# Fitting a minibinder to Arf6

An exposed β-sheet poses a chemical problem: a binder must cover its greasy side chains while satisfying the charges and backbone groups around them. Here the sheet belonged to Arf6, an ADP-ribosylation factor-like protein from Carpediemonas membranifera, and the binder was a helical, 63-residue miniprotein. All structures and outcomes below were computed, and none was measured.

Target sequence: MGGIISKGARTAFGPLFKSKKRFQILFVGLESAGKSTIFKWITDRQFVATNPTVGFDMAKHSVKNIDFMMWDLGGQYAIRPQWRHYYTGTFLIVFVVDTANEMAVRDAGAELHNMLRESSLKGVNLLILFNKRDLPNALPEDQVMKLMRLESIRDNQYRCQLTCGLNGEGVEEALTWLVAVAKQGM

Starting binder: MTLEEIERILDAGDNSNLFKIARAAWLLSIEAQASGAPDAEERYERLLKAEEEVKERIKKQQQ

The binder met the target through its second and third helices. Each variant was built from, and compared with, the best design so far, called the incumbent.

## L27F+S35N+E41Y+Y44Q

Binder Leu27 touched target Gln24 and Gly89, while Ser35 had no steady partner. Binder Glu41 and Tyr44 rested against target Phe17, with Tyr44 also touching target Ser19 and hydrogen-bonding to Arg22.

This variant was predicted to be far less able to bind. No reliable pose emerged, and no single mutation could be blamed.

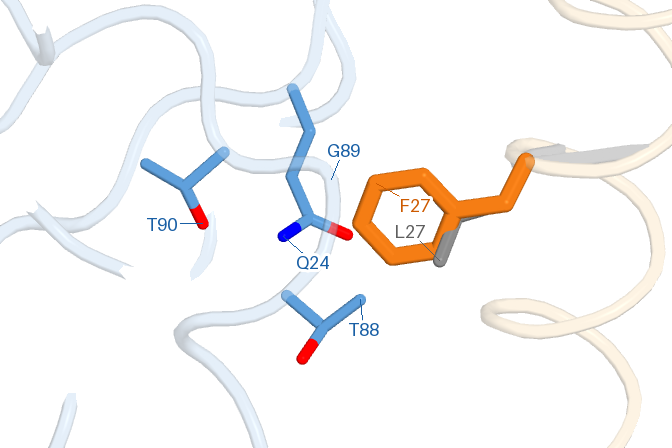
L27F near target Gln24 and Gly89, overlaid on the incumbent's pose, with the old side chain gray, the new one orange and target residues blue. The close-ups each come from a single predicted structure, whose polar contacts are dashed; some don't hold up in repeat predictions, and the text doesn't count them.

## A22S+I30M+E41F

Binder Ala22 touched target Met58, Ile30 lay against target Arg22 and Phe23, and Glu41 met target Phe17.

The binder was expected to bind much less readily, and its placement became uncertain. Serine's hydroxyl may have suited the greasy methionine poorly, though it was never tested alone.

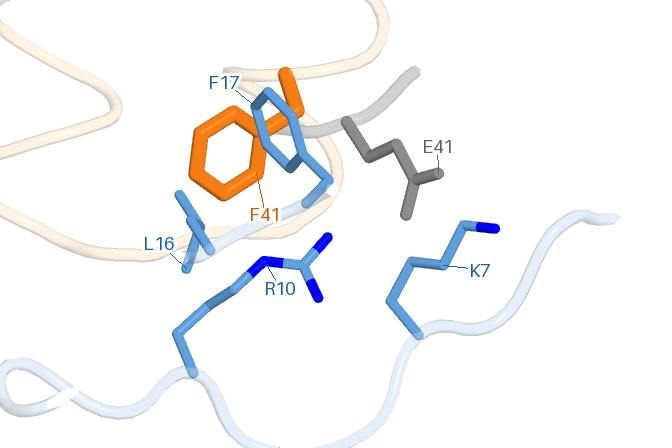
E41F near target Leu16 and Phe17, overlaid on the incumbent's pose.

## S35M

Binder Ser35, in helix 2, made no lasting contact with the target.

The mutation severely compromised predicted affinity, leaving no dependable pose. The contacts did not explain why.

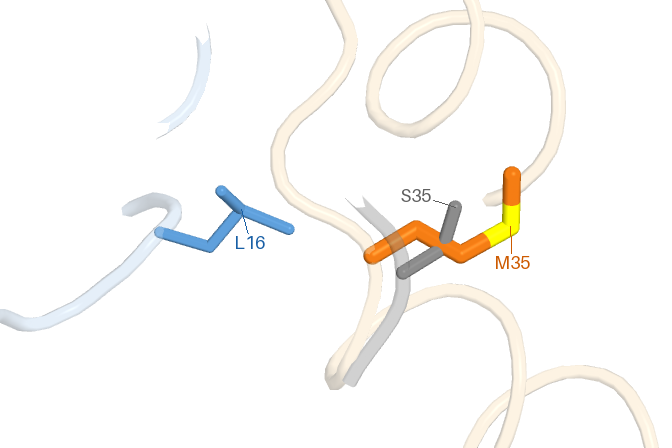
S35M near target Leu16, overlaid on the incumbent's pose.

## I58D

Binder Ile58, late in helix 3, leaned on target Phe47.

After I58D, the modelled grip was far looser than the incumbent's, with no settled pose. Aspartate probably offered too little nonpolar surface, and its charge would be costly to bury against a ring.

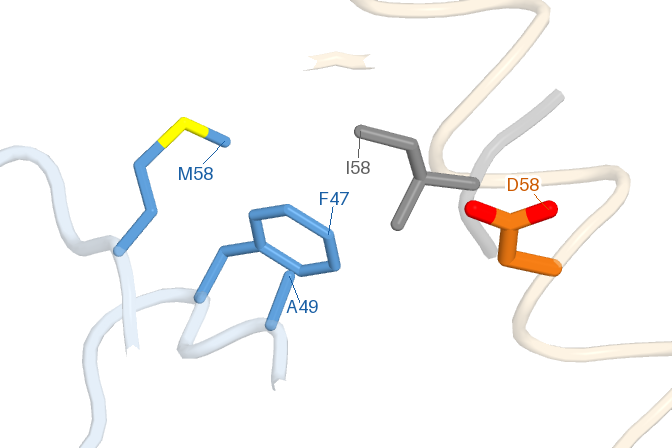
I58D near target Phe47, Ala49 and Met58, overlaid on the incumbent's pose.

## A22M+L27V+A37K+Q62S

Binder Ala22 touched target Met58, Leu27 met target Gln24 and Gly89, and Gln62 reached target Ala49. The binder's loop residue Ala37 had no steady partner.

This variant was predicted to be less able to bind. Binder Met22 added contact with target Phe47, but Val27 only grazed target Gln24, and neither Lys37 nor Ser62 engaged. The pose shifted, and binder Arg23 and Trp26 lost hydrogen bonds to the target backbone, which may have outweighed the new packing.

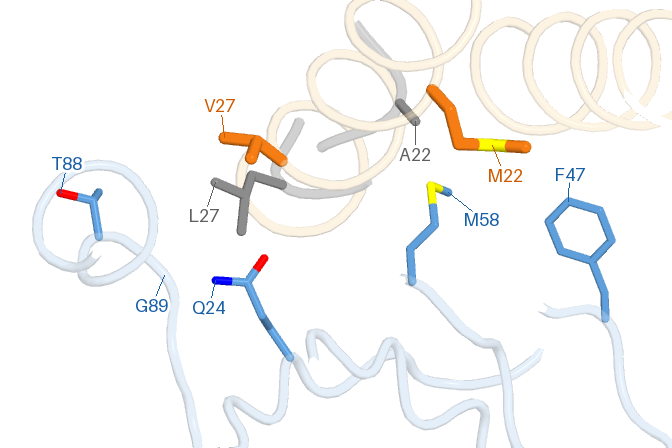
A22M and L27V with target Gln24, Phe47, Met58 and Gly89.

## W26H+Y44E+L48M+Q62E

Binder Trp26 sat among target Arg22, Phe23, Lys60, Asp67, Phe68 and Met69, hydrogen-bonding to the Phe23 backbone. Binder Tyr44 engaged target Phe17, Ser19 and Arg22; Leu48 brushed that arginine, and Gln62 touched target Ala49.

The binder was expected to bind far less readily and could not be placed reliably. Trading two large aromatics for more polar residues plausibly removed important packing.

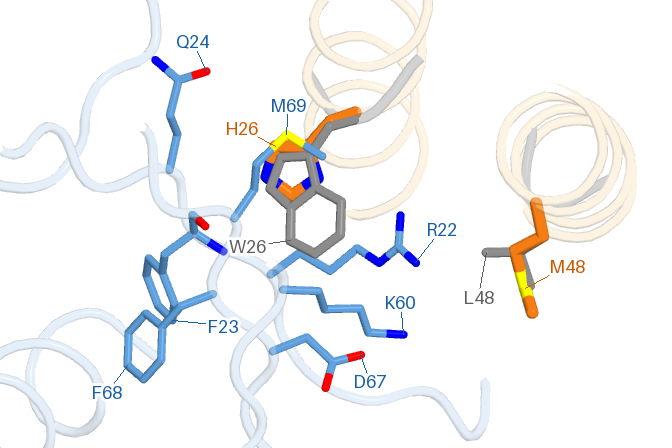
W26H and L48M near target Arg22, Phe23 and Met69, overlaid on the incumbent's pose.

## Q33L+E41Q+E51R

Binder Gln33 hydrogen-bonded to target Ser19 and the backbone of Lys20 and Arg22. Like binder Glu41, it touched target Phe17. Binder Glu51 formed a salt bridge with target Arg22.

These mutations sharply compromised predicted affinity, and no trustworthy pose remained. Leucine's side chain cannot hydrogen-bond, and arginine would face a like charge; either could have contributed.

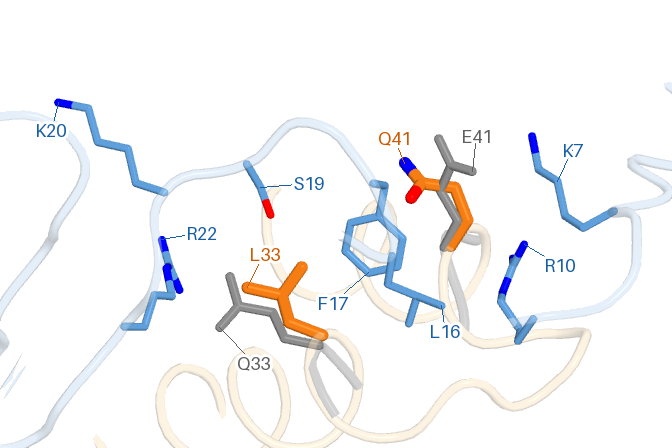
Q33L and E41Q near target Phe17, Ser19 and Lys20, overlaid on the incumbent's pose.

## R23Q+Y44E+L48I

Binder Arg23 lay against target Trp71 and Tyr86, hydrogen-bonding to the backbone of His85 and Thr88. Binder Tyr44 engaged target Phe17, Ser19 and Arg22, and Leu48 skimmed that arginine.

Afterward, the computed hold was much looser than the incumbent's, and the pose was unresolved. Glutamine lacks arginine's reach and charge, but losing the tyrosine ring may have mattered as much.

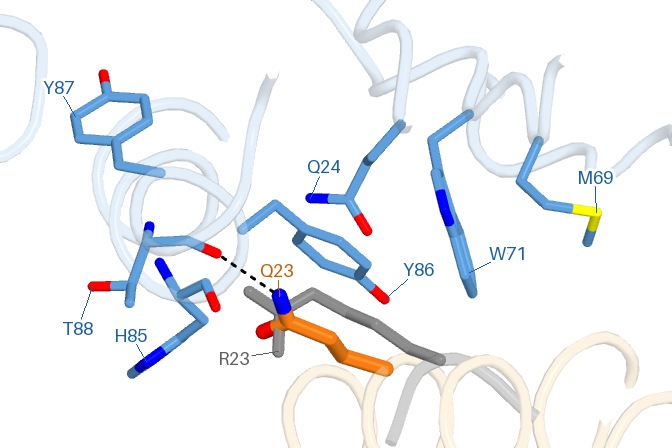
R23Q with target Trp71, His85, Tyr86 and Thr88.

## K55L

Binder Lys55, in helix 3, rested against target Phe47.

This variant was predicted to be better able to bind, and it became the incumbent. Leucine kept the ring contact, and binder Glu51 gained a salt bridge with target Lys60, although binder Ser29 and Ile30 lost some packing. Removing a positive charge near that lysine may have favored the new pairing.

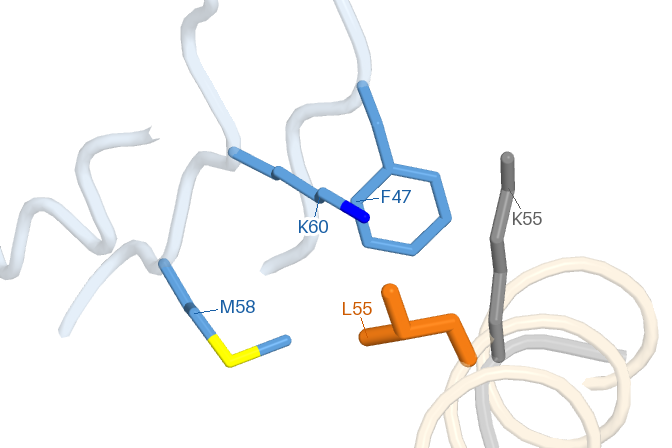
K55L with target Phe47, Met58 and Lys60.

## F19T+Q33M+E41S

Binder Phe19 covered target Ala49, Thr50, Asn51, Met58 and Trp71. Binder Gln33 now hydrogen-bonded to the backbone of target Phe17 and Lys20, and Glu41 still touched target Phe17.

The binder was expected to bind much less readily, with no clear pose. Threonine was probably too small for the phenylalanine's patch, and methionine could hardly replace glutamine's hydrogen bonds.

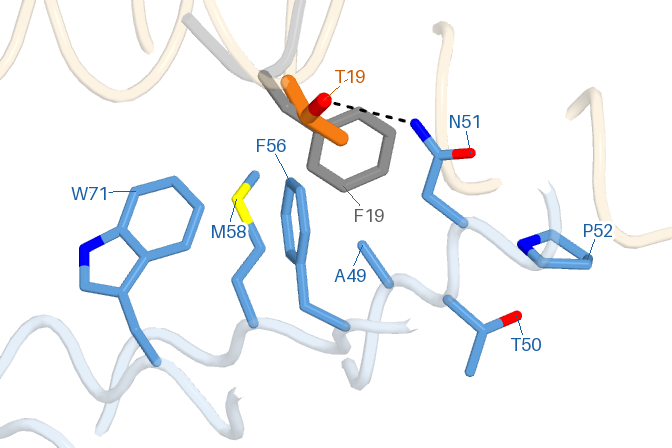
F19T with target Ala49, Asn51, Met58 and Trp71.

## F19L+Q33R+E41A

Binder Phe19 spanned the patch around target Met58 and Trp71, while Gln33 and Glu41 met the target's Phe17 loop.

The mutations greatly compromised predicted affinity. Binder Leu19 kept target Asn51, Met58 and Trp71 but lost Ala49 and Thr50, while binder Ala41 still touched target Phe17. Binder Arg33 preserved the backbone hydrogen bonds but approached the like charge of target Lys21. Reduced packing and repulsion were both plausible causes.

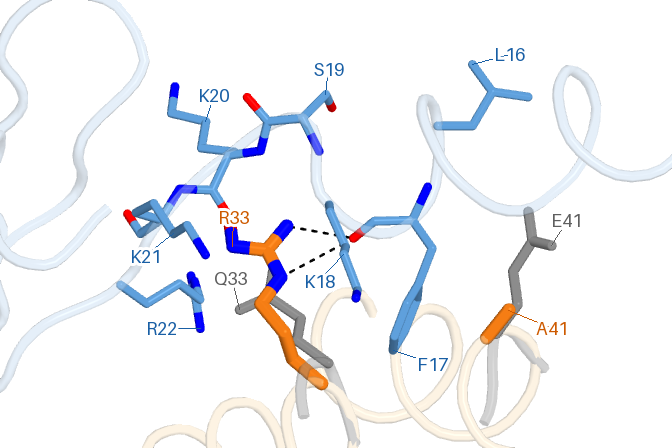
Q33R and E41A with target Phe17, Lys20 and Lys21.

## A22L+E52Q+V54I

Binder Ala22 touched target Met58; Glu52 and Val54, in helix 3, had no steady target partners.

After these mutations, the modelled hold was tighter than the incumbent's, and all three were carried forward. Binder Leu22 reached both target Met58 and Met69, and Phe19 exchanged target Thr50 for Phe56. Binder Gln52 and Ile54 remained unengaged. Leucine may have fitted the methionines better than alanine, serine or methionine had, but its effect was not isolated.

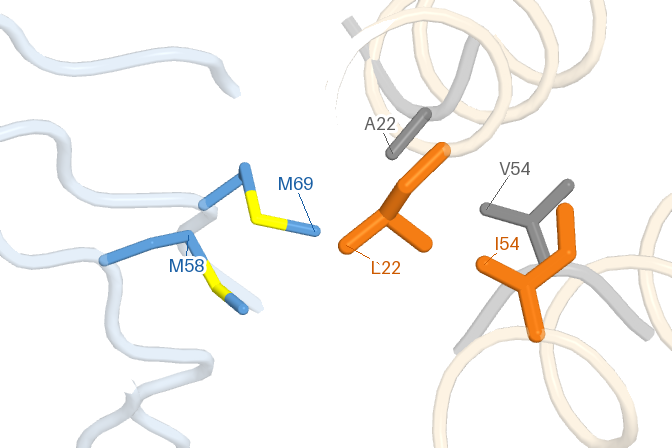
A22L and V54I with target Met58 and Met69.

## W26F+L28A+A32V+E45A

Binder Trp26 still sat among target Arg22, Phe23, Lys60, Asp67, Phe68 and Met69, hydrogen-bonded to the Phe23 backbone. Binder Leu28, Ala32 and Glu45 made no steady target contact.

This variant was predicted to be better able to bind and became the incumbent. Binder Phe26 kept target Arg22, Phe23, Asp67 and Met69 but gave up the other contacts, including the hydrogen bond. The remaining mutations added none. The contacts did not explain the gain, which might have come from the binder's own helices.

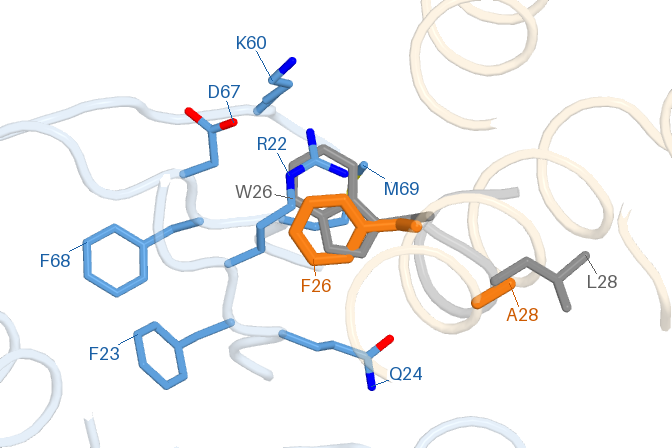
W26F and L28A with target Arg22, Phe23, Asp67 and Met69.

## F26Y+I58Y+K59R

Binder Phe26 touched target Arg22, Phe23, Asp67 and Met69, while binder Ile58 and Lys59 lay against target Phe47.

The binder was expected to bind far less readily, and no convincing pose appeared. Either tyrosine might have crowded its site or buried an unsatisfied hydroxyl.

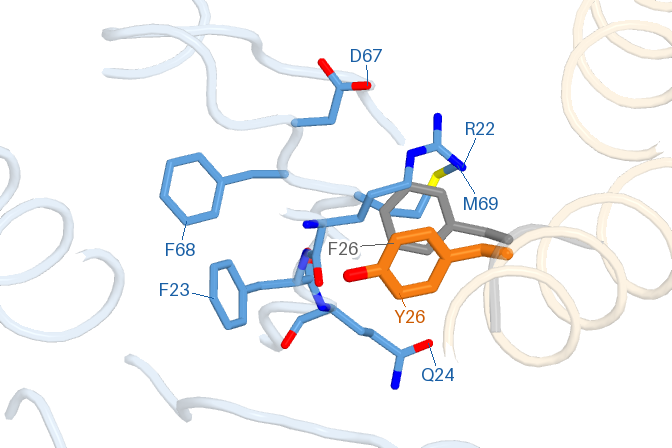
F26Y near target Phe23, Asp67 and Met69, overlaid on the incumbent's pose.

## F19L+E41A+L55I

Binder Phe19 covered target Ala49, Asn51, Phe56, Met58 and Trp71, and Glu41 touched target Phe13 and Phe17. Binder Leu55 now only grazed target Met58 and Lys60.

These mutations heavily compromised predicted affinity and left the pose undetermined. F19L and E41A had also appeared together in an earlier setback, casting suspicion on the pair without separating them.

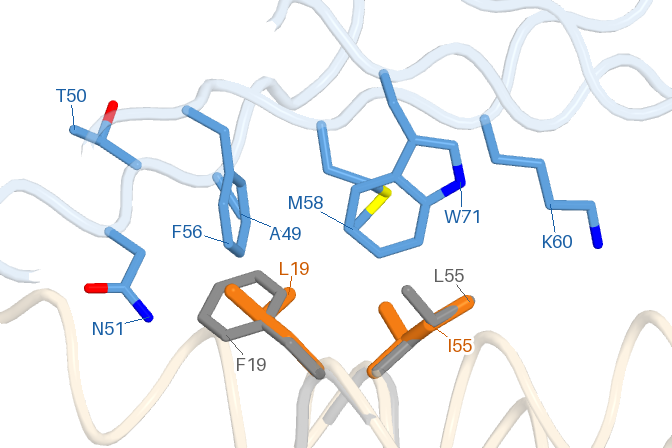
F19L and L55I near target Phe56, Met58, Lys60 and Trp71, overlaid on the incumbent's pose.

## The resulting design

The best design combined A22L+W26F+L28A+A32V+E45A+E52Q+V54I+K55L. It was predicted to bind far better than the starting binder, with a confidently modelled interface.

Final binder: MTLEEIERILDAGDNSNLFKILRAAFLASIEVQASGAPDAEERYARLLKAEQEILERIKKQQQ

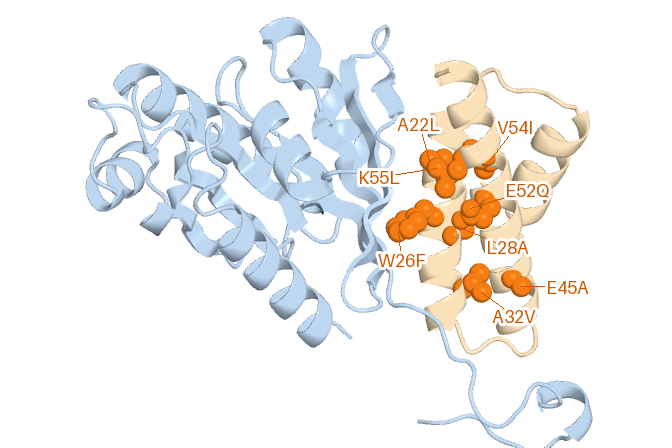
The final complex, with the target pale blue, the binder pale orange and side chains that differ from the start as orange spheres.

## What this target wants

The predictions favored a nonpolar center: binder Phe19 over target Phe56, Met58 and Trp71, Leu22 against target Met58 and Met69, and Phe26 beside target Phe23 and Met69. Leucine was preferred to lysine at binder position 55, and Ile58 suited target Phe47.

Around that center, the favored designs kept binder Arg23 against target Trp71 and Tyr86, Gln33 hydrogen-bonded to the target's Ser19 loop, and Glu41 and Tyr44 against target Phe17. Binder Glu51 paired with target Arg22 and Lys60.

The predictions argued most directly against aspartate at binder position 58 and methionine at 35. More tentatively, because these mutations came in groups, they disfavored shrinking binder Phe19, losing the Tyr44 ring, placing histidine or tyrosine at 26, and bringing positive charge toward target Lys21 or Arg22.